Reshaping a minibinder for an archaeal ACT domain protein

The target, an ACT domain-containing protein from Archaea: MKEFKVFVADRPGELARVTETLANNAVNIRAIASESKHEASFLRIVTSDVATTEKALKTAGLKYETNDILTLELMDRPGELSKVAKRLSRAGINVQSLYLLGSKNGRTEIAMVVDNPEKAQVTLK

The starting design, an 84-residue minibinder: SRRIILLEVDSENYDMYVLVRVSANEERAEEIRREVEEALRRAGRSGSKNDIFAAFWELHNELRARLGEDARLTMALVVRPADS

A model of the two together, with the target as the first chain:
Amino acid sequence: MKEFKVFVADRPGELARVTETLANNAVNIRAIASESKHEASFLRIVTSDVATTEKALKTAGLKYETNDILTLELMDRPGELSKVAKRLSRAGINVQSLYLLGSKNGRTEIAMVVDNPEKAQVTLK
Amino acid sequence: SRRIILLEVDSENYDMYVLVRVSANEERAEEIRREVEEALRRAGRSGSKNDIFAAFWELHNELRARLGEDARLTMALVVRPADS
């Protein structure tokens, strides 16, 4: 599972164009976010099938970067994410993106991009 | 049907980019948009990204409890240092 930072024009319809491109290549989009930075626009897209996603984006002529994803499942209780964030902070790890992928049976699946995913995995063991 | 709510919430220390996907009518979706915007603007006055992520989690839990599983709520947050 990876986050794809896809560079897009700052125009209406770019979300639909990119999501349709991925859907036409049978890529399941787990999560999505949009972002602007210094007159640039980005879509952040989380998928599990990295190879197919890269091929689809390259074939469509879309420029992108990748980030590793760390996944967790947390109970739907106050303070559960704060506990995780404190552990990461004490290890010097910054969270850059957070995706709340859905909830079932009182638990929520979390995906996040951190600046040191290998250390984060060890820290959250 | 599921609606997509896109927000950019700028603060002194952080710019926050939010997507909410939810099964809601237009009126309910607009209420959710305003509630999310207000909560994140308040949290964004913090100098800590951890406080922003924590507030986002609590907001998700409150919305899910109020809306129920039929709403199929998903949320995304990207936090960046504010432009200088």
């Amino acid at each position: 599972m990876k986050e794809f930072k896809v560079f897009v024009a700052d125009r209406p319809g770019e979300l639909a164009r990119v999501t349709e491109t991925l859907a036409n290549n049978a890529v399941n989009i787990r999560a999505i976010a949009s972002e602007s930075k210094h007159e640039a626009s980005f879509l952040r897209i989380v998928t599990s099938d990295v190879a197919t996603t890269e091929k689809a984006l390259k074939t469509a002529g879309l420029k992108y970067e990748t980030n590793d994803i760390l996944t967790l499942e947390l109970m739907d209780r106050p303070g559960e994410l704060s506990k995780v964030a404190k552990r990461l902070s004490r290890a010097g790890i910054n969270v850059q993106s957070l995706y709340l992928l859905g909830s079932k049976n009182g638990r929520t699946e979390i995906a996040m991009v951190v600046d040191n995913p290998e250390k984060a995995q060890v820290t959250l063991k | 049907s599921r609606r997509i709510i896109l927000l950019e919430v700028d603060s002194e220390n952080y710019d926050m980019y939010v997507l909410v996907r939810v099964s809601a009518n237009e009126e309910r979706a607009e209420e959710i948009r305003r509630e999310v915007e207000e909560a994140l603007r308040r949290a964004g006055r913090s100098g800590s990204k951890n406080d922003i992520f924590a507030a986002f989690w609590e907001l998700h839990n409150e919305l899910r409890a109020r809306l129920g599983e039929d709403a199929r709520l998903t949320m995304a947050l990207v936090v960046r240092p504010a432009d200088s």

The binder's third strand pairs with the target's strand at Leu98 and Leu100. Its second helix covers a largely hydrophobic patch that includes target Leu74, Leu81 and Ile110, while its second strand reaches target Ile32 through Ser36. Each variant makes one mutation in the current lead, initially the starting design. All structures and effects here are computed, so real binding may differ.

What does Asp83Ser do in the binder's tail? The variant ranks better and becomes the current lead. Aspartate hydrogen-bonds to target His38 and rests against it, whereas serine only grazes it. Removing a negative charge may help, but the contacts do not explain the gain.

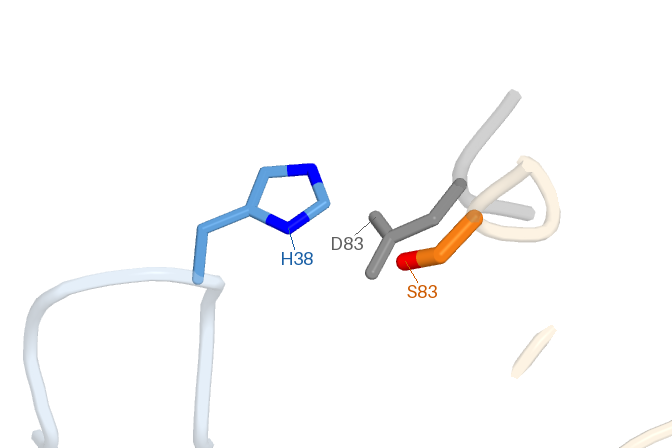
Asp83Ser beside target His38, with the old side chain in gray, the new one in orange and target residues in blue. Each close-up shows one of several predicted models, with close polar atoms joined by dashes; the description keeps to bonds found in a majority of the models.

How does Leu77Phe fare in the third strand? It ranks far worse. Leucine pairs its backbone with target Leu98, and with phenylalanine the model cannot place the binder reliably. The rigid ring may be too bulky to let the strands meet.

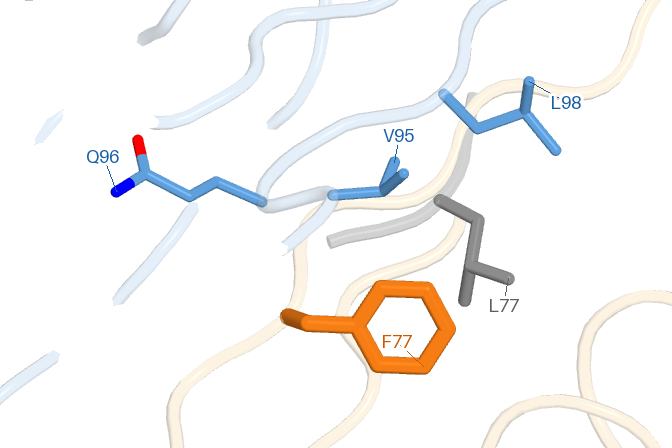
Leu77Phe overlaid on the earlier pose, near target Val95, Gln96 and Leu98.

What about Ala76Phe, one position earlier? The calculation strongly disfavors it. Alanine's methyl group sits against target Tyr99, while the variant has no trustworthy binding arrangement. There is probably too little room for a ring.

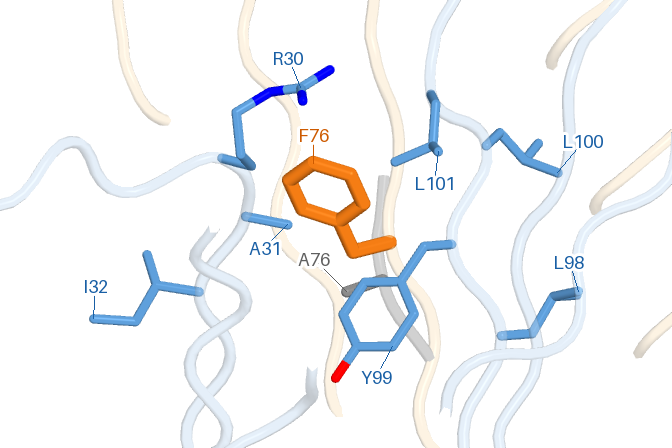
Ala76Phe with target residues including Ala31, Ile32 and Tyr99.

What happens with His60Tyr in the second helix? It is predicted to strengthen binding, and the current lead now carries it alongside Ser83. Like histidine, tyrosine lies against target Leu100 and Thr108, but it adds hydrogen bonds to the backbone and side chain of target Ser103. The longer, hydroxyl-tipped ring seems suited to a spot where hydrophobic surface meets polar groups.

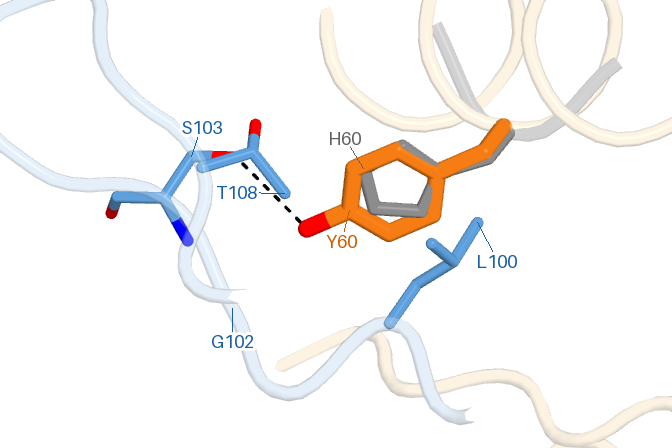
His60Tyr among target Leu100, Gly102, Ser103 and Thr108.

And Trp57Phe, a turn away on that helix? This is a large predicted gain, and it joins the current lead. Phenylalanine keeps tryptophan's contacts with target Leu74, Leu81, Thr108 and Ile110, giving up Glu80, Leu100 and a hydrogen bond to the Arg77 backbone. Elsewhere, binder Phe53 gains contact with target Ser97 and Leu98, and binder Arg21 with target Ile32, though binder Arg64 loses its salt bridge to target Asp76. The smaller, nonpolar ring may fit the hydrophobic patch more comfortably and let the surrounding interface settle.

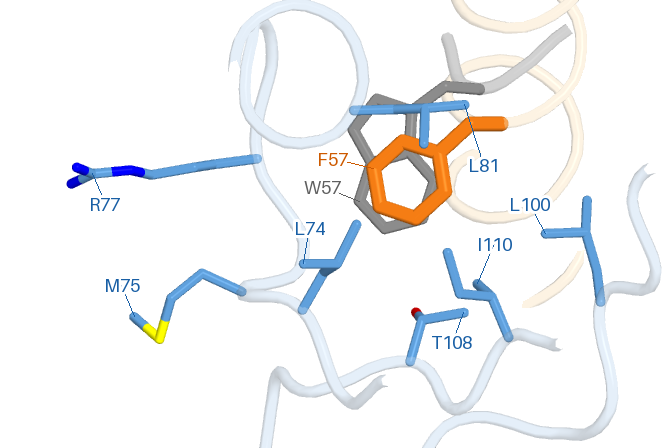
Trp57Phe with target residues including Leu74, Arg77, Leu81 and Ile110.

How does the third strand respond to Val79Arg? The variant ranks far worse. Valine only brushes target Gln96, whereas arginine contacts both Asn94 and Gln96 and pairs its backbone with the latter. However, the binder shifts, separating its Ile4 from target Leu15 and its Leu19 from target Ala33. The local gains apparently cannot offset that disruption.

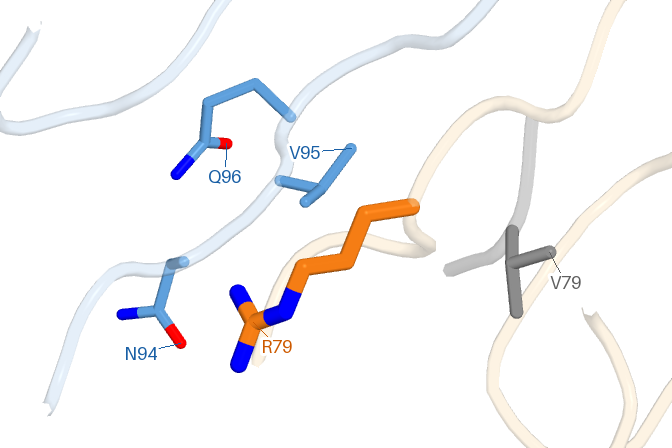
Val79Arg beside target Asn94, Val95 and Gln96.

Where does Ala76Ile leave the design? It is a large predicted loss. In the current lead, alanine nestles against target Ala33 and Tyr99, and with isoleucine the docking becomes uncertain. Even a branched aliphatic side chain seems too big here.

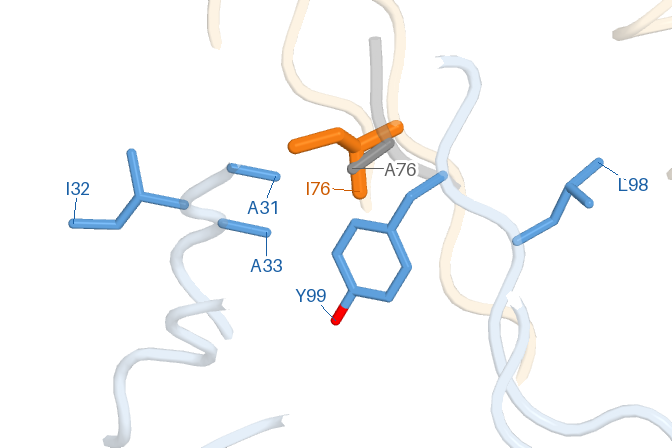
Ala76Ile with target residues including Ala33 and Tyr99.

What does Ile4Arg do in the first strand? It is predicted to weaken binding sharply. Isoleucine makes a hydrophobic contact with target Leu15, which arginine abandons, merely skimming target Thr19 and Ile29. A charged group is probably a poor partner for that leucine.

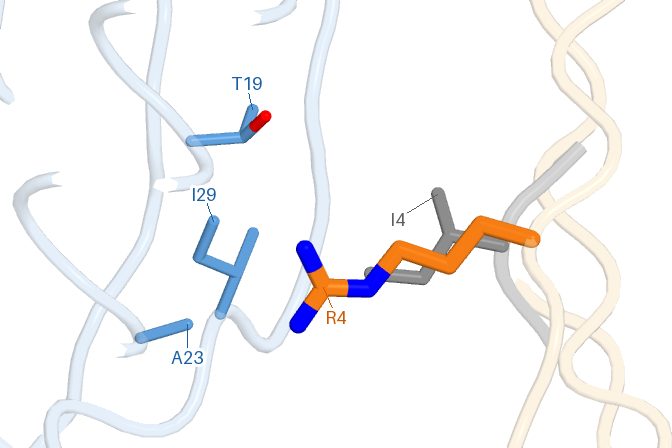
Ile4Arg near target Thr19, Ala23 and Ile29, with the old binder overlaid on the new pose.

Does Leu73Val matter, in the loop before the third strand? Yes, it ranks far worse. Leucine has only glancing contact with target Leu100 and Gly102, and valine has no consistent partner. Binder Arg21 also loses its hold on target Ile29 and Ile32, and binder Phe57 leaves target Ile110. Leucine may help position the binder's own structure, though the contacts leave the cause unclear.

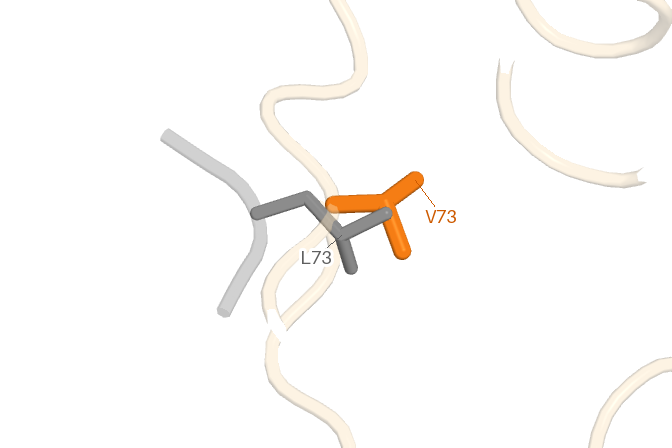
Leu73Val, with no target residue near enough to be drawn.

How about Phe56Leu in the second helix? The calculation heavily disfavors it. Both side chains touch target Leu100, so that contact does not explain the drop. Binder Phe53 loses target Ser97 and binder Arg21 loses target Ile32, suggesting that the ring helps hold the wider interface in place.

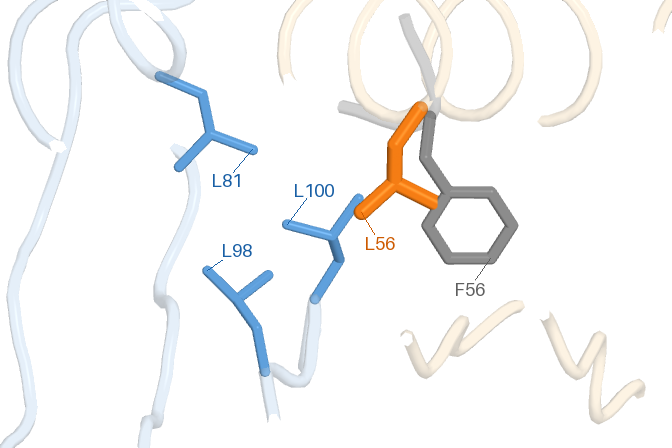
Phe56Leu with target Leu81, Leu98 and Leu100.

What comes of Val78Leu in the third strand? The ranking is essentially unchanged, so the current lead keeps valine. Leucine turns valine's faint contacts with target Ala33, Glu35, Arg44 and Ser97 into close ones, and binder Arg80 gains a hydrogen bond to the target Gln96 backbone. There seems to be room, but little reward for filling this rather polar space.

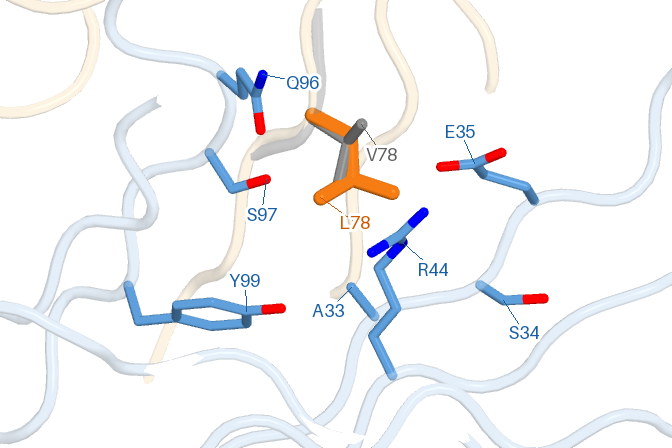
Val78Leu with target residues including Ala33, Glu35, Arg44 and Ser97.

How does the second helix take Ala54Arg? The result is a steep predicted loss. Like alanine, arginine only brushes target Leu81 and Ser82, but the binder moves. Its Phe57 loses target Ile110, and its Glu58 and Tyr60 lose hydrogen bonds to the backbones of target Gly79 and Gly102. A small residue probably lets the helix sit close.

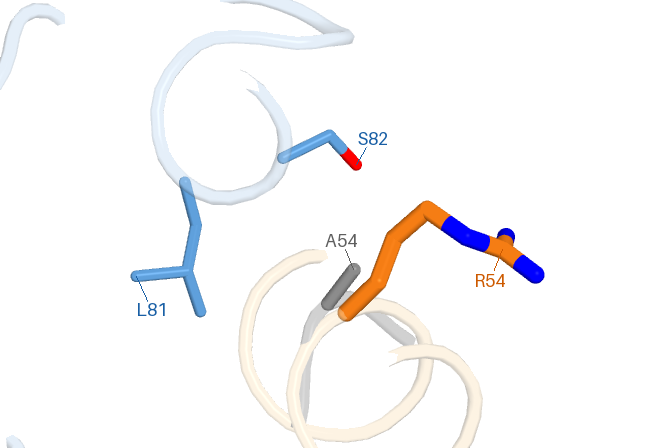
Ala54Arg beside target Leu81 and Ser82.

What follows from Val78Gly? The variant ranks far worse. The binder adopts a different pose, with glycine faintly touching target Arg30, Ala31 and Leu100, away from valine's former neighbors. Since valine and leucine perform alike, the likely problem is that flexible glycine supports the strand poorly.

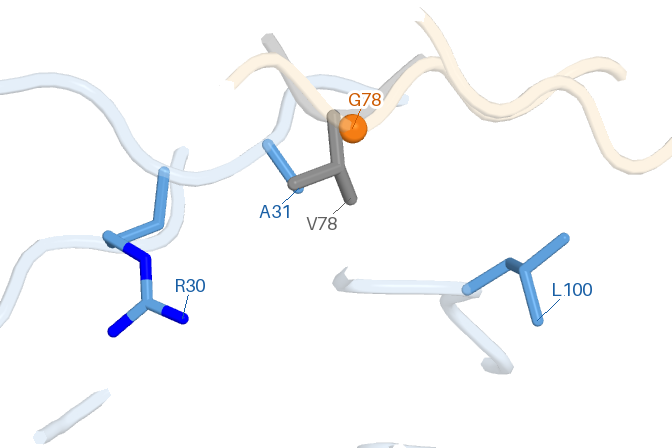
Val78Gly near target Arg30, Ala31 and Leu100, with the old binder overlaid on the new pose.

And Ala76Tyr, back in the third strand? It is strongly disfavored by the calculation. Alanine's fit against target Ala33 and Tyr99 gives way to a complex the model cannot settle on. Phenylalanine, isoleucine and tyrosine differ in shape and polarity but fare alike, pointing to size as the obstacle.

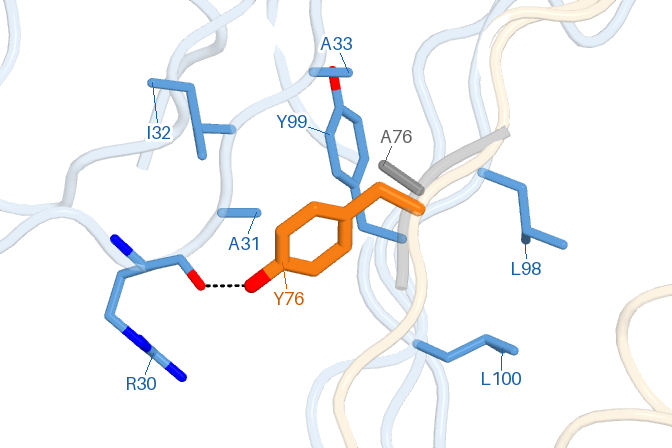
Ala76Tyr with target residues including Ala31, Ala33 and Tyr99.

What does Tyr17Gly do in the second strand? Binding is predicted to weaken greatly. Tyrosine lies against target Glu35, while glycine only grazes target Ser34. Binder Leu19 and Arg21 lose contacts too, and gains along the second helix do not compensate. Removing the ring probably costs both contact surface and strand stability.

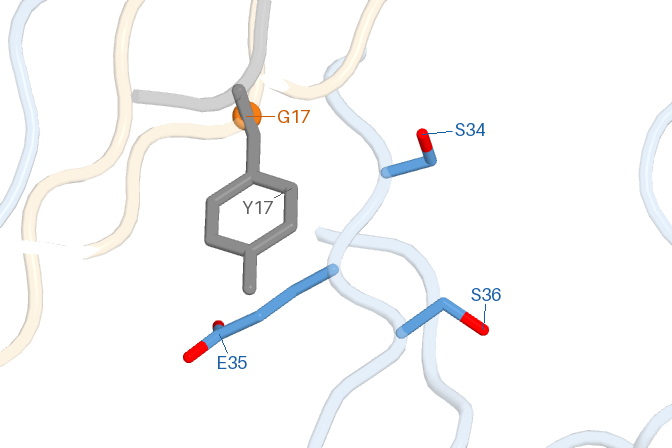
Tyr17Gly beside target Ser34, Glu35 and Ser36.

How does Arg21His fare on the same strand? It ranks far below the current lead. Arginine hydrogen-bonds to the backbone of target Ile29 and lies along target Ile32, whereas histidine finds no lasting partner. It is probably too short to do either job.

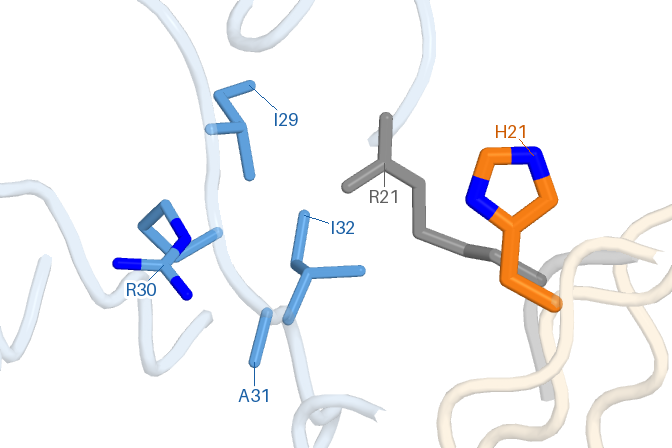
Arg21His with target Ile29, Arg30, Ala31 and Ile32.

What about Phe56Met in the second helix? The calculation gives a large loss. Methionine keeps the contact with target Leu100 and adds target Leu98, yet binder Leu19 loses target Ala33 and binder Arg21 loses target Ile32. Together with the leucine variant, this suggests that the ring's bulk and rigidity matter beyond hydrophobicity alone.

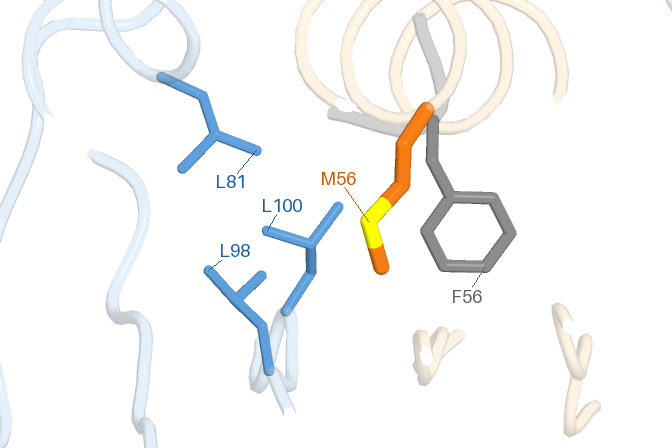
Phe56Met with target Leu81, Leu98 and Leu100.

The best design overall combines Asp83Ser, His60Tyr and Trp57Phe. It ranks far better than the start, and its interface is predicted with confidence.

Its sequence: SRRIILLEVDSENYDMYVLVRVSANEERAEEIRREVEEALRRAGRSGSKNDIFAAFFELYNELRARLGEDARLTMALVVRPASS

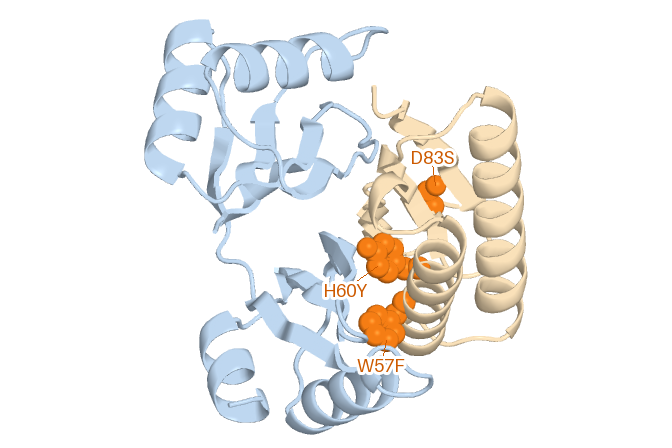
The final complex, with the target in pale blue, the binder in pale orange and the mutated side chains as orange spheres.

For this target, the predictions favor a binder that pairs a strand with target Leu98 and Leu100 and lays aromatic side chains over the adjoining hydrophobic patch. On the binder's helix, that means Phe53 against target Val95 and Leu98, Phe56 against target Leu100, and phenylalanine in preference to tryptophan at 57, facing target Leu74, Leu81 and Ile110. Tyrosine at binder position 60 adds hydrogen bonding around target Gly102 and Ser103.

Elsewhere on the binder, they favor small alanines at 54 and 76, leucines at 73 and 77, valine at 79, valine or leucine at 78, and serine over aspartate at 83. The other flank is best served by hydrophobic Ile4 against target Leu15, Tyr17 against target Glu35, and the long Arg21 reaching the target Ile29 backbone. The changes they disfavor are extra bulk at binder positions 76 and 77, arginine at 4, 54 or 79, glycine at 17 or 78, and leucine or methionine in place of the ring at 56.